A binder for this site on calponin has to cover aromatic and methionine side chains while accommodating the amides and charges that lie beside them. Burying the oily groups is generally favorable, but polar groups that lose their water need new partners. Every complex described here is a computed model, and every outcome is a prediction drawn from those models, not a measurement.

The calponin sequence: MAPRNKEQEQEVLNWIFAVLGEKVPAGQYEDILKDGIVLCKLINKLAPGSVKKIQERGTNFQLMENIQRFQAAVKKYGVPEEEIFQTADLFERRNIPQVTLSLYALGRITQKHPEFTGPSLGPKMAEKNEREFTEEQLRAHEGHLNLQMGYNKGASQSGHGGFGNTRHM

The starting minibinder, 75 residues long: PLNFNGVDVELFIRLFSKYVSPKYLYMIRDYLKKMVNKGELTEENFREYLRRTFSREMEVMTFYFMKDFLRIQQQ

The binder's fourth helix supplies most of the starting interface. Its Val60, Met61, Tyr64 and Phe65 cover a patch around target Phe61 and Met64, flanked by hydrogen bonds from binder Glu57 and Asp68. Each mutant is made from, and compared with, the best design so far, called the parent.

Judged against the parent, the E57S/M61I mutant's predicted hold on the target is far looser. In the parent, binder Glu57 hydrogen-bonds to target Gln68 and Thr87, while binder Met61 nestles among target Phe61, Met64, Gln68 and Phe163. The mutant has no reliable placement. Serine's short reach or isoleucine's branching could be responsible, and this pair cannot separate them.

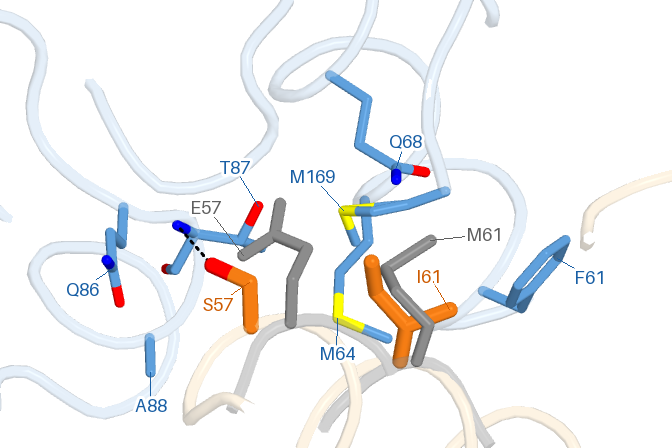
E57S/M61I near target Phe61, Met64, Gln68 and Thr87, with old side chains in gray, new ones in orange and target residues in blue. The close-ups each come from a single predicted structure, whose polar contacts are dashed; only those that persist from model to model count as bonds in the text.

E57Y is a probable impairment to binding, and a large one. Tyrosine can hydrogen-bond, but its bulky, neutral ring is presumably a poor stand-in for the carboxylate that meets target Gln68 and Thr87. The modeled complex is too uncertain to show where the ring goes.

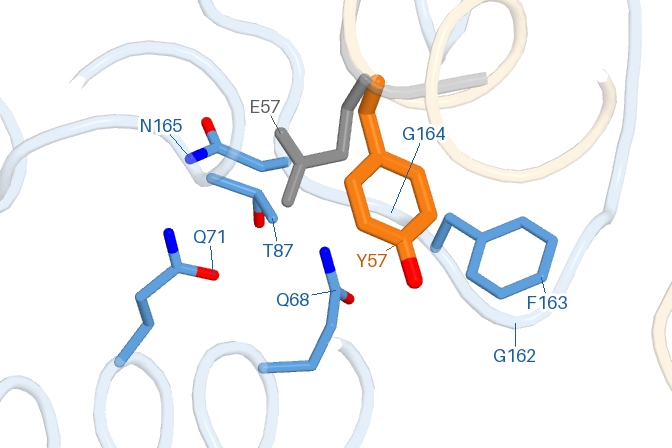
E57Y overlaid on the parent's pose, near target Gln68, Gln71 and Thr87.

With K23R/F65N, the binder likely ranks far below the parent. Binder Lys23, in the second helix, has no lasting contact with calponin, whereas binder Phe65 rests against target Phe61. No dependable pose emerges. Trading that ring for a small amide is the more plausible cause, though neither substitution is isolated.

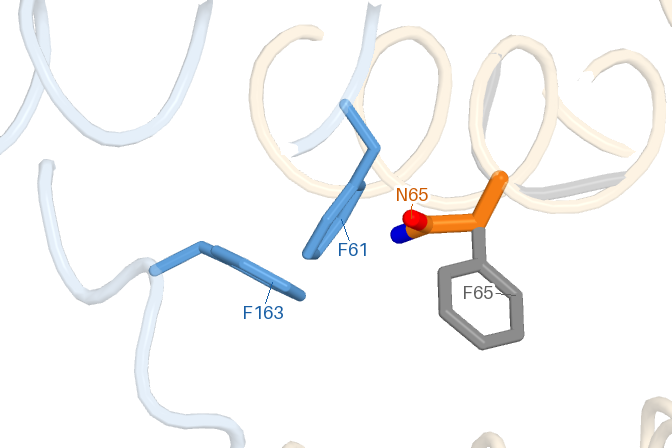
F65N overlaid on the parent's pose, with target Phe61 and Phe163.

The interaction made by the R56K mutant is predicted to keep roughly the parent's strength. Binder Arg56, on the fourth helix, sits near the like charge of target Arg94. Lysine forms a salt bridge with target Asp89, hydrogen-bonds to Gln86 and lies against Ala88 and Arg94. These attractive-looking contacts bring no evident gain, so arginine stays.

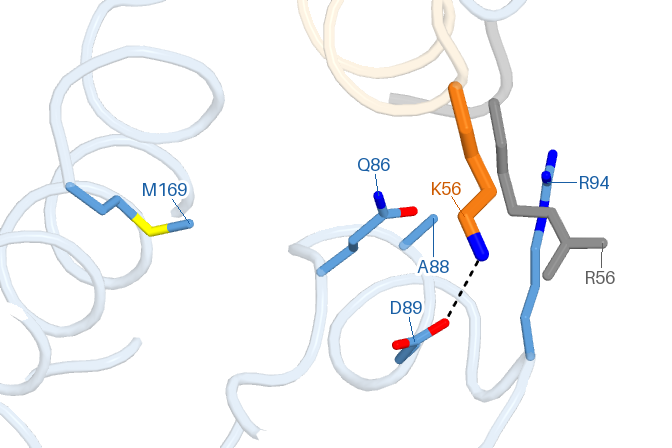
R56K among target Gln86, Ala88, Asp89 and Arg94.

The E57T mutant's modeled grip is looser than the parent's. Threonine offers a hydroxyl, but it is uncharged and probably too short to reproduce glutamate's bonds to target Gln68 and Thr87. Its branching also tends to suit helices poorly. Its own contacts cannot be assigned with confidence.

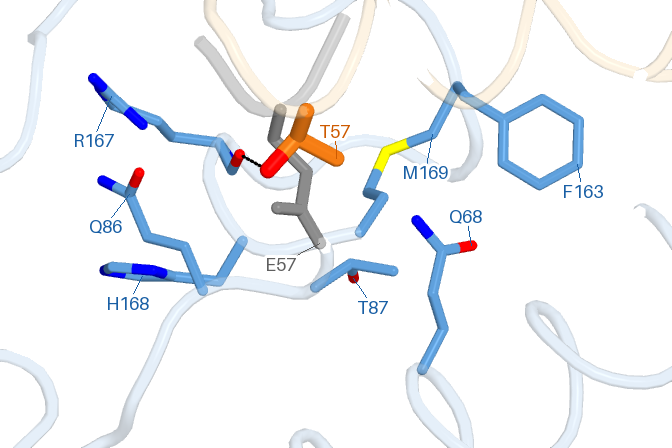
E57T with target Gln68, Gln86, Thr87 and Phe163.

Y19R is a probable wash for binding. In the first helix, binder Tyr19 leans on target Phe61 and Phe163 and shares a backbone hydrogen bond with target Gly162. Arginine keeps the Phe61 contact and replaces the others with a salt bridge to target Glu65. The exchange appears about even, and tyrosine is retained.

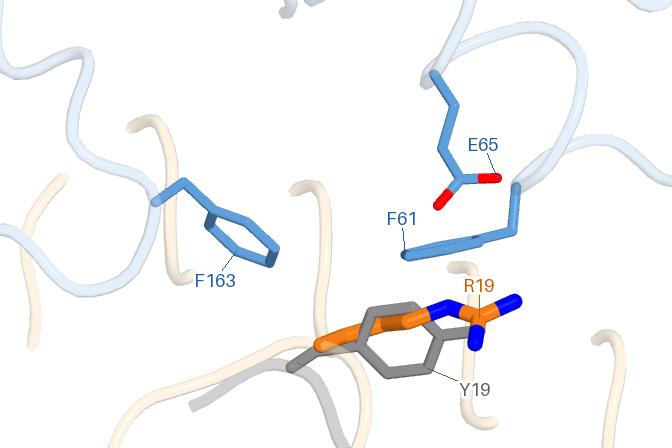
Y19R beside target Phe61, Glu65 and Phe163.

With F65I, the design likely falls far below the parent as a binder. Isoleucine preserves the hydrophobic character of the side chain facing target Phe61, yet the mutant finds no convincing fit. This suggests that oiliness alone is insufficient, and that binder position 65 needs the reach or flat face of a ring.

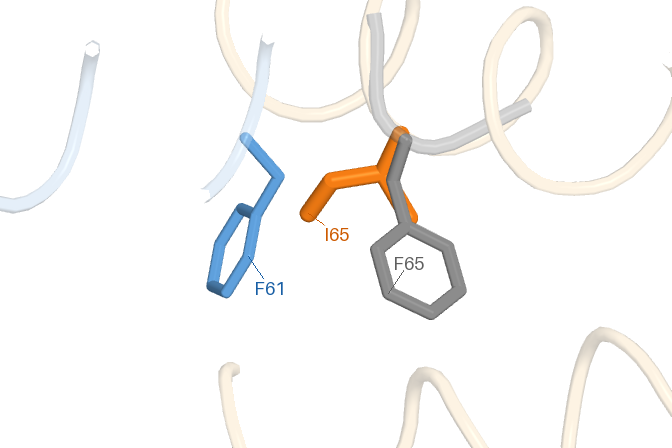
F65I and target Phe61.

The E57S mutant's computed interaction loses much of the parent's strength. Its placement is uncertain, and serine probably cannot span the distance to target Gln68 and Thr87. This substitution alone is therefore enough to produce a loss like that of E57S/M61I, although that does not show M61I to be harmless.

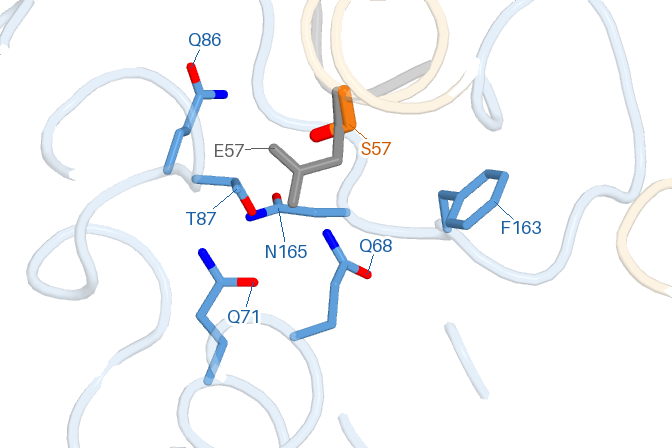
E57S superimposed on the parent's pose, near target Gln68, Gln71, Gln86 and Thr87.

Compared with the parent, M61F/D68F is expected to hold the target far more loosely. Binder Met61 fits a flexible chain between target Phe61, Met64 and their neighbors, while binder Asp68 hydrogen-bonds to target Thr59 and the backbone of Phe61. Phenylalanine might crowd the first site and cannot supply those bonds at the second. Without a trustworthy pose, both remain conjectures.

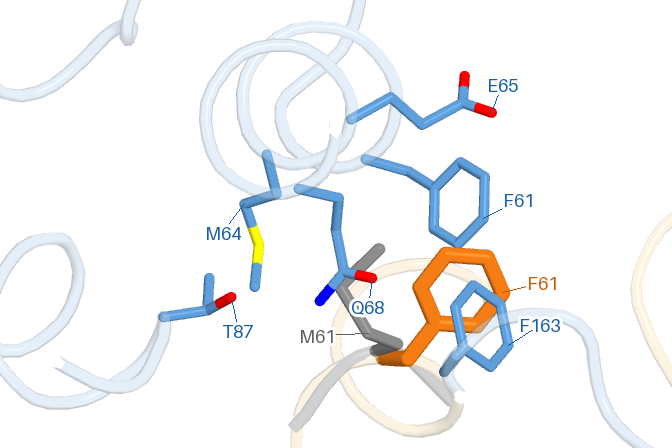
M61F overlaid on the parent's pose, among target Phe61, Met64, Gln68 and Phe163.

R47N/M58H probably impairs binding. It removes the charge with which binder Arg47, in the third helix, pairs with target Glu92. It also puts a more polar ring where binder Met58, in the fourth, touches target Phe163. Either change could matter, and the mutant's contacts remain unresolved.

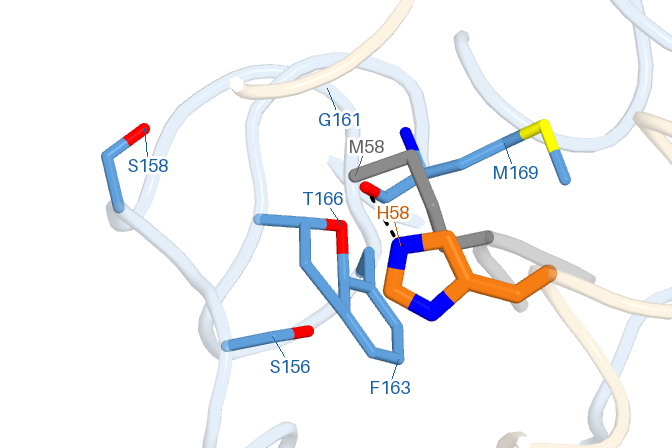
M58H near target Gly161, Phe163 and Met169.

With Y19K/Y64N, the binder likely ranks far beneath the parent. Binder Tyr64 lies across target Asn60, Met64, Phe91 and Glu92, hydrogen-bonding to the last, and asparagine could hardly cover the same surface. Since binder position 19 tolerates arginine, suspicion falls mainly on Y64N, but lysine is not tested alone and the mutant cannot be placed reliably.

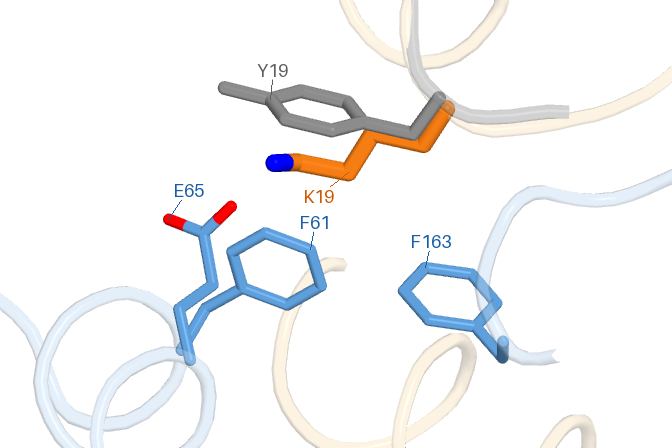
Y19K superimposed on the parent's pose, beside target Phe61, Glu65 and Phe163.

The interaction made by the S21K mutant gains greatly in predicted strength over the parent. Binder Ser21, in a loop, only grazes target Gly161, and lysine similarly brushes Gly162. The binder shifts, however: its Glu57 now rests against target Gln86, and its Glu59 loses a salt bridge to target Arg94. The local contacts do not explain so large a gain. S21K is carried forward as the new parent.

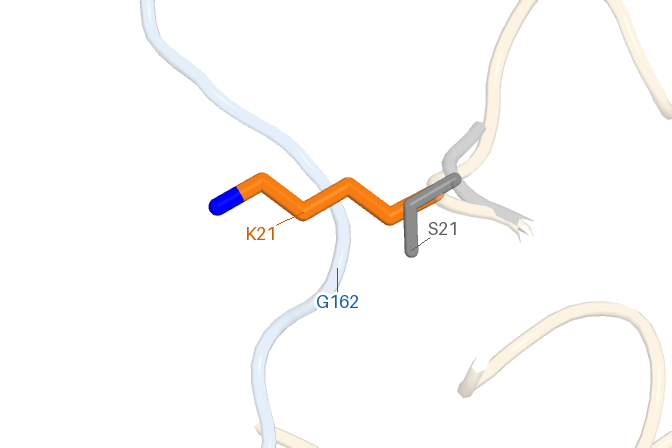
S21K near target Gly162, with the previous binder laid onto the new pose.

Judged against this parent, the V60T/F65Y mutant's predicted hold is firmer. Binder Val60 touches target Met64, Ala88 and Glu92, and threonine keeps the Met64 and Ala88 contacts. Binder Tyr65 meets target Phe61 as phenylalanine does. Both substitutions roughly preserve shape while introducing a hydroxyl, which may suit a patch with polar borders. No new hydrogen bond accounts for the gain, and neither can be credited alone. Both join S21K in the parent.

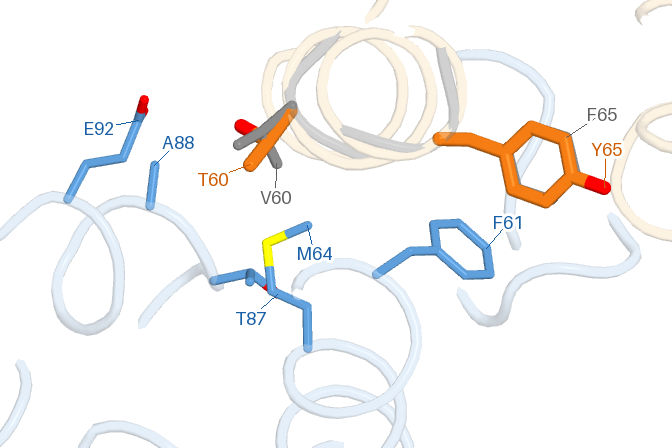
V60T/F65Y with target Phe61, Met64, Ala88 and Glu92, the previous binder laid onto the new pose.

R47E is a probable impairment, and a severe one. Binder Arg47 pairs with target Glu92 despite the nearby positive charge of target Arg94. Glutamate loses that bridge and scarcely reaches Arg94. The pose also moves, with binder Glu57 settling against target Gln68 instead of Gln86. Attraction to Glu92 seems to matter more than relief from repulsion by Arg94.

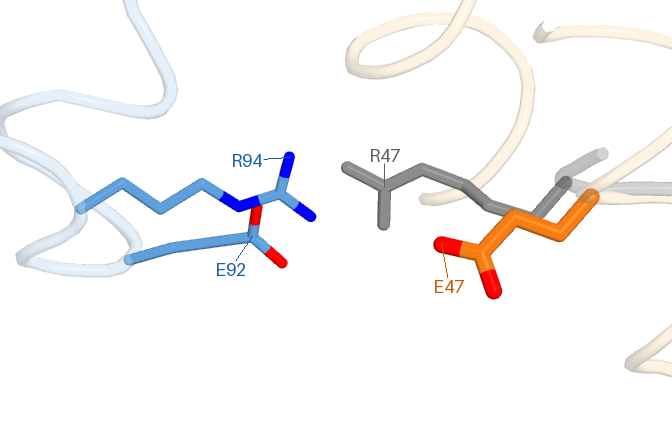
R47E with target Glu92 and Arg94.

With Y19V/Y24N, the design likely ranks below the parent as a binder. Valine keeps binder Tyr19's contact with target Phe61 but loses Phe163. In the second helix, asparagine gives up binder Tyr24's contact with target Gly162. In a shifted pose, both new residues hydrogen-bond to the backbone of target Met169, which also meets binder Phe16, Met58 and Met61. Contacts with this terminal, possibly mobile residue may be poor compensation for the lost aromatic packing.

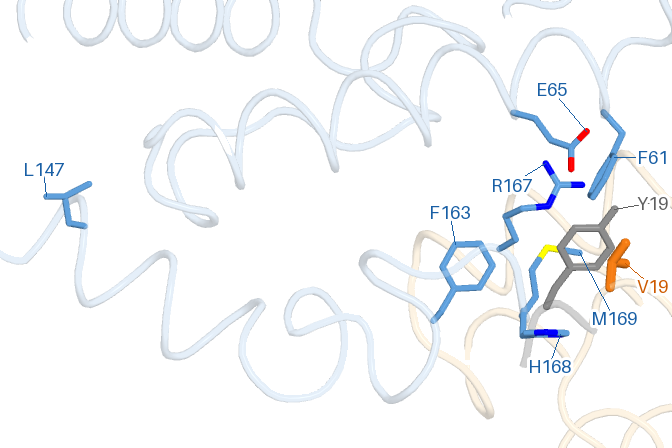
Y19V near target Phe61, Phe163 and Met169.

The T53S/S55D mutant's computed interaction stays about as strong as the parent's. Binder position 53, in the third helix, makes no persistent contact with either side chain. Binder Ser55, in a loop, skims target Gly159 through Gly161, whereas aspartate lies against Gly161 and hydrogen-bonds to its backbone. Meanwhile binder Glu57 loses a hydrogen bond to target Gln71, perhaps canceling the benefit. Neither substitution is kept.

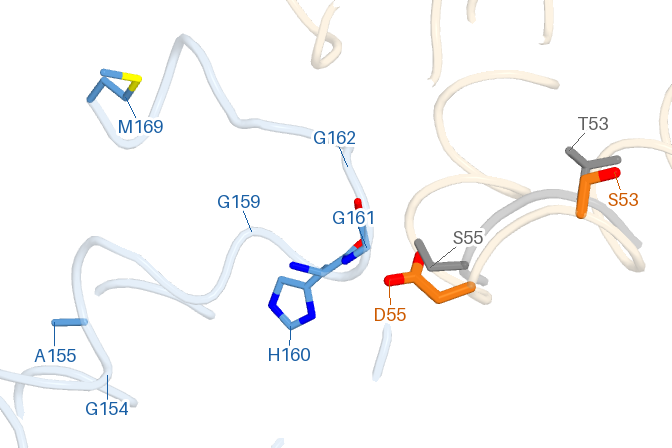
T53S/S55D with target Gly159, His160, Gly161 and Gly162.

Set against the parent, the Y64F mutant's predicted hold is neither appreciably firmer nor looser. The pose shifts, and the ring stays on target Asn60, Met64 and Glu92 while losing its contact with Phe91 and its hydrogen bond to Glu92. The ring thus appears to contribute more than the hydroxyl. The parent keeps Tyr64.

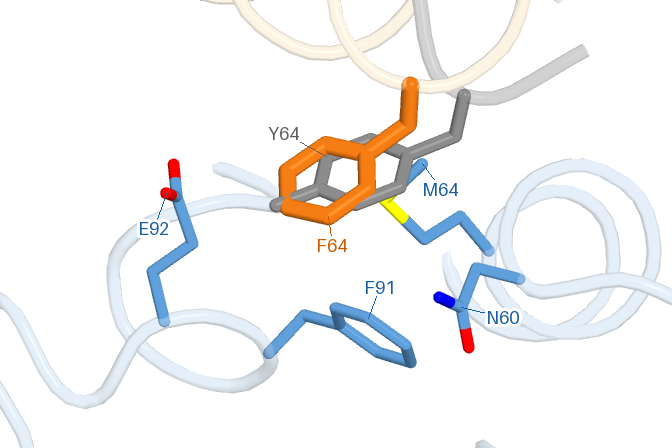
Y64F among target Asn60, Met64, Phe91 and Glu92.

The best design overall is S21K/V60T/F65Y, which has a confidently modeled interface and is predicted to bind far better than the starting minibinder.

Its sequence: PLNFNGVDVELFIRLFSKYVKPKYLYMIRDYLKKMVNKGELTEENFREYLRRTFSREMETMTFYYMKDFLRIQQQ

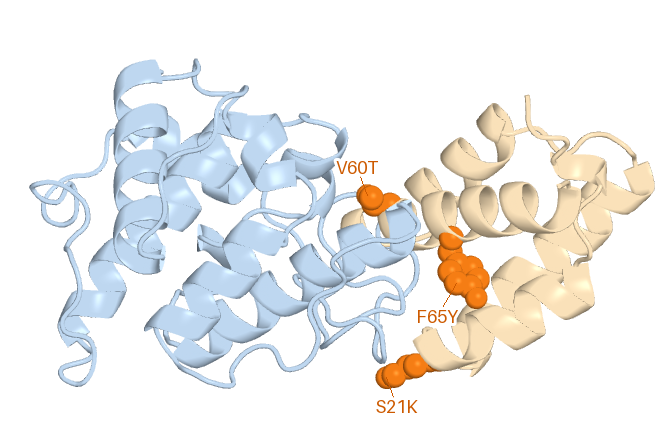
The whole final complex, with calponin in pale blue, the binder in pale orange and the S21K/V60T/F65Y side chains as orange spheres.

The predictions favor a binder whose fourth helix covers target Phe61 and Met64 with broad side chains. Binder position 65 does best with an aromatic ring, and position 64 accepts tyrosine or phenylalanine. Binder Met61 sits at the center of this patch, with Met58 on target Phe163 and Asp68 bonding to target Thr59 and the nearby backbone. Keeping these is prudent, although they are altered only in pairs.

Around that core, the models favor glutamate at binder position 57, reaching target Gln68, Gln71 and Thr87, and arginine at 47, facing target Glu92. They also favor lysine at binder position 21, for reasons the contacts leave open, and Thr60 together with Tyr65. There is some latitude at binder position 19, which accepts arginine, and at 56, which accepts lysine. The changes to avoid are shortening Glu57 or replacing it with a bulky ring, reversing the charge at 47, and removing the ring at 65 or, less certainly, at 64.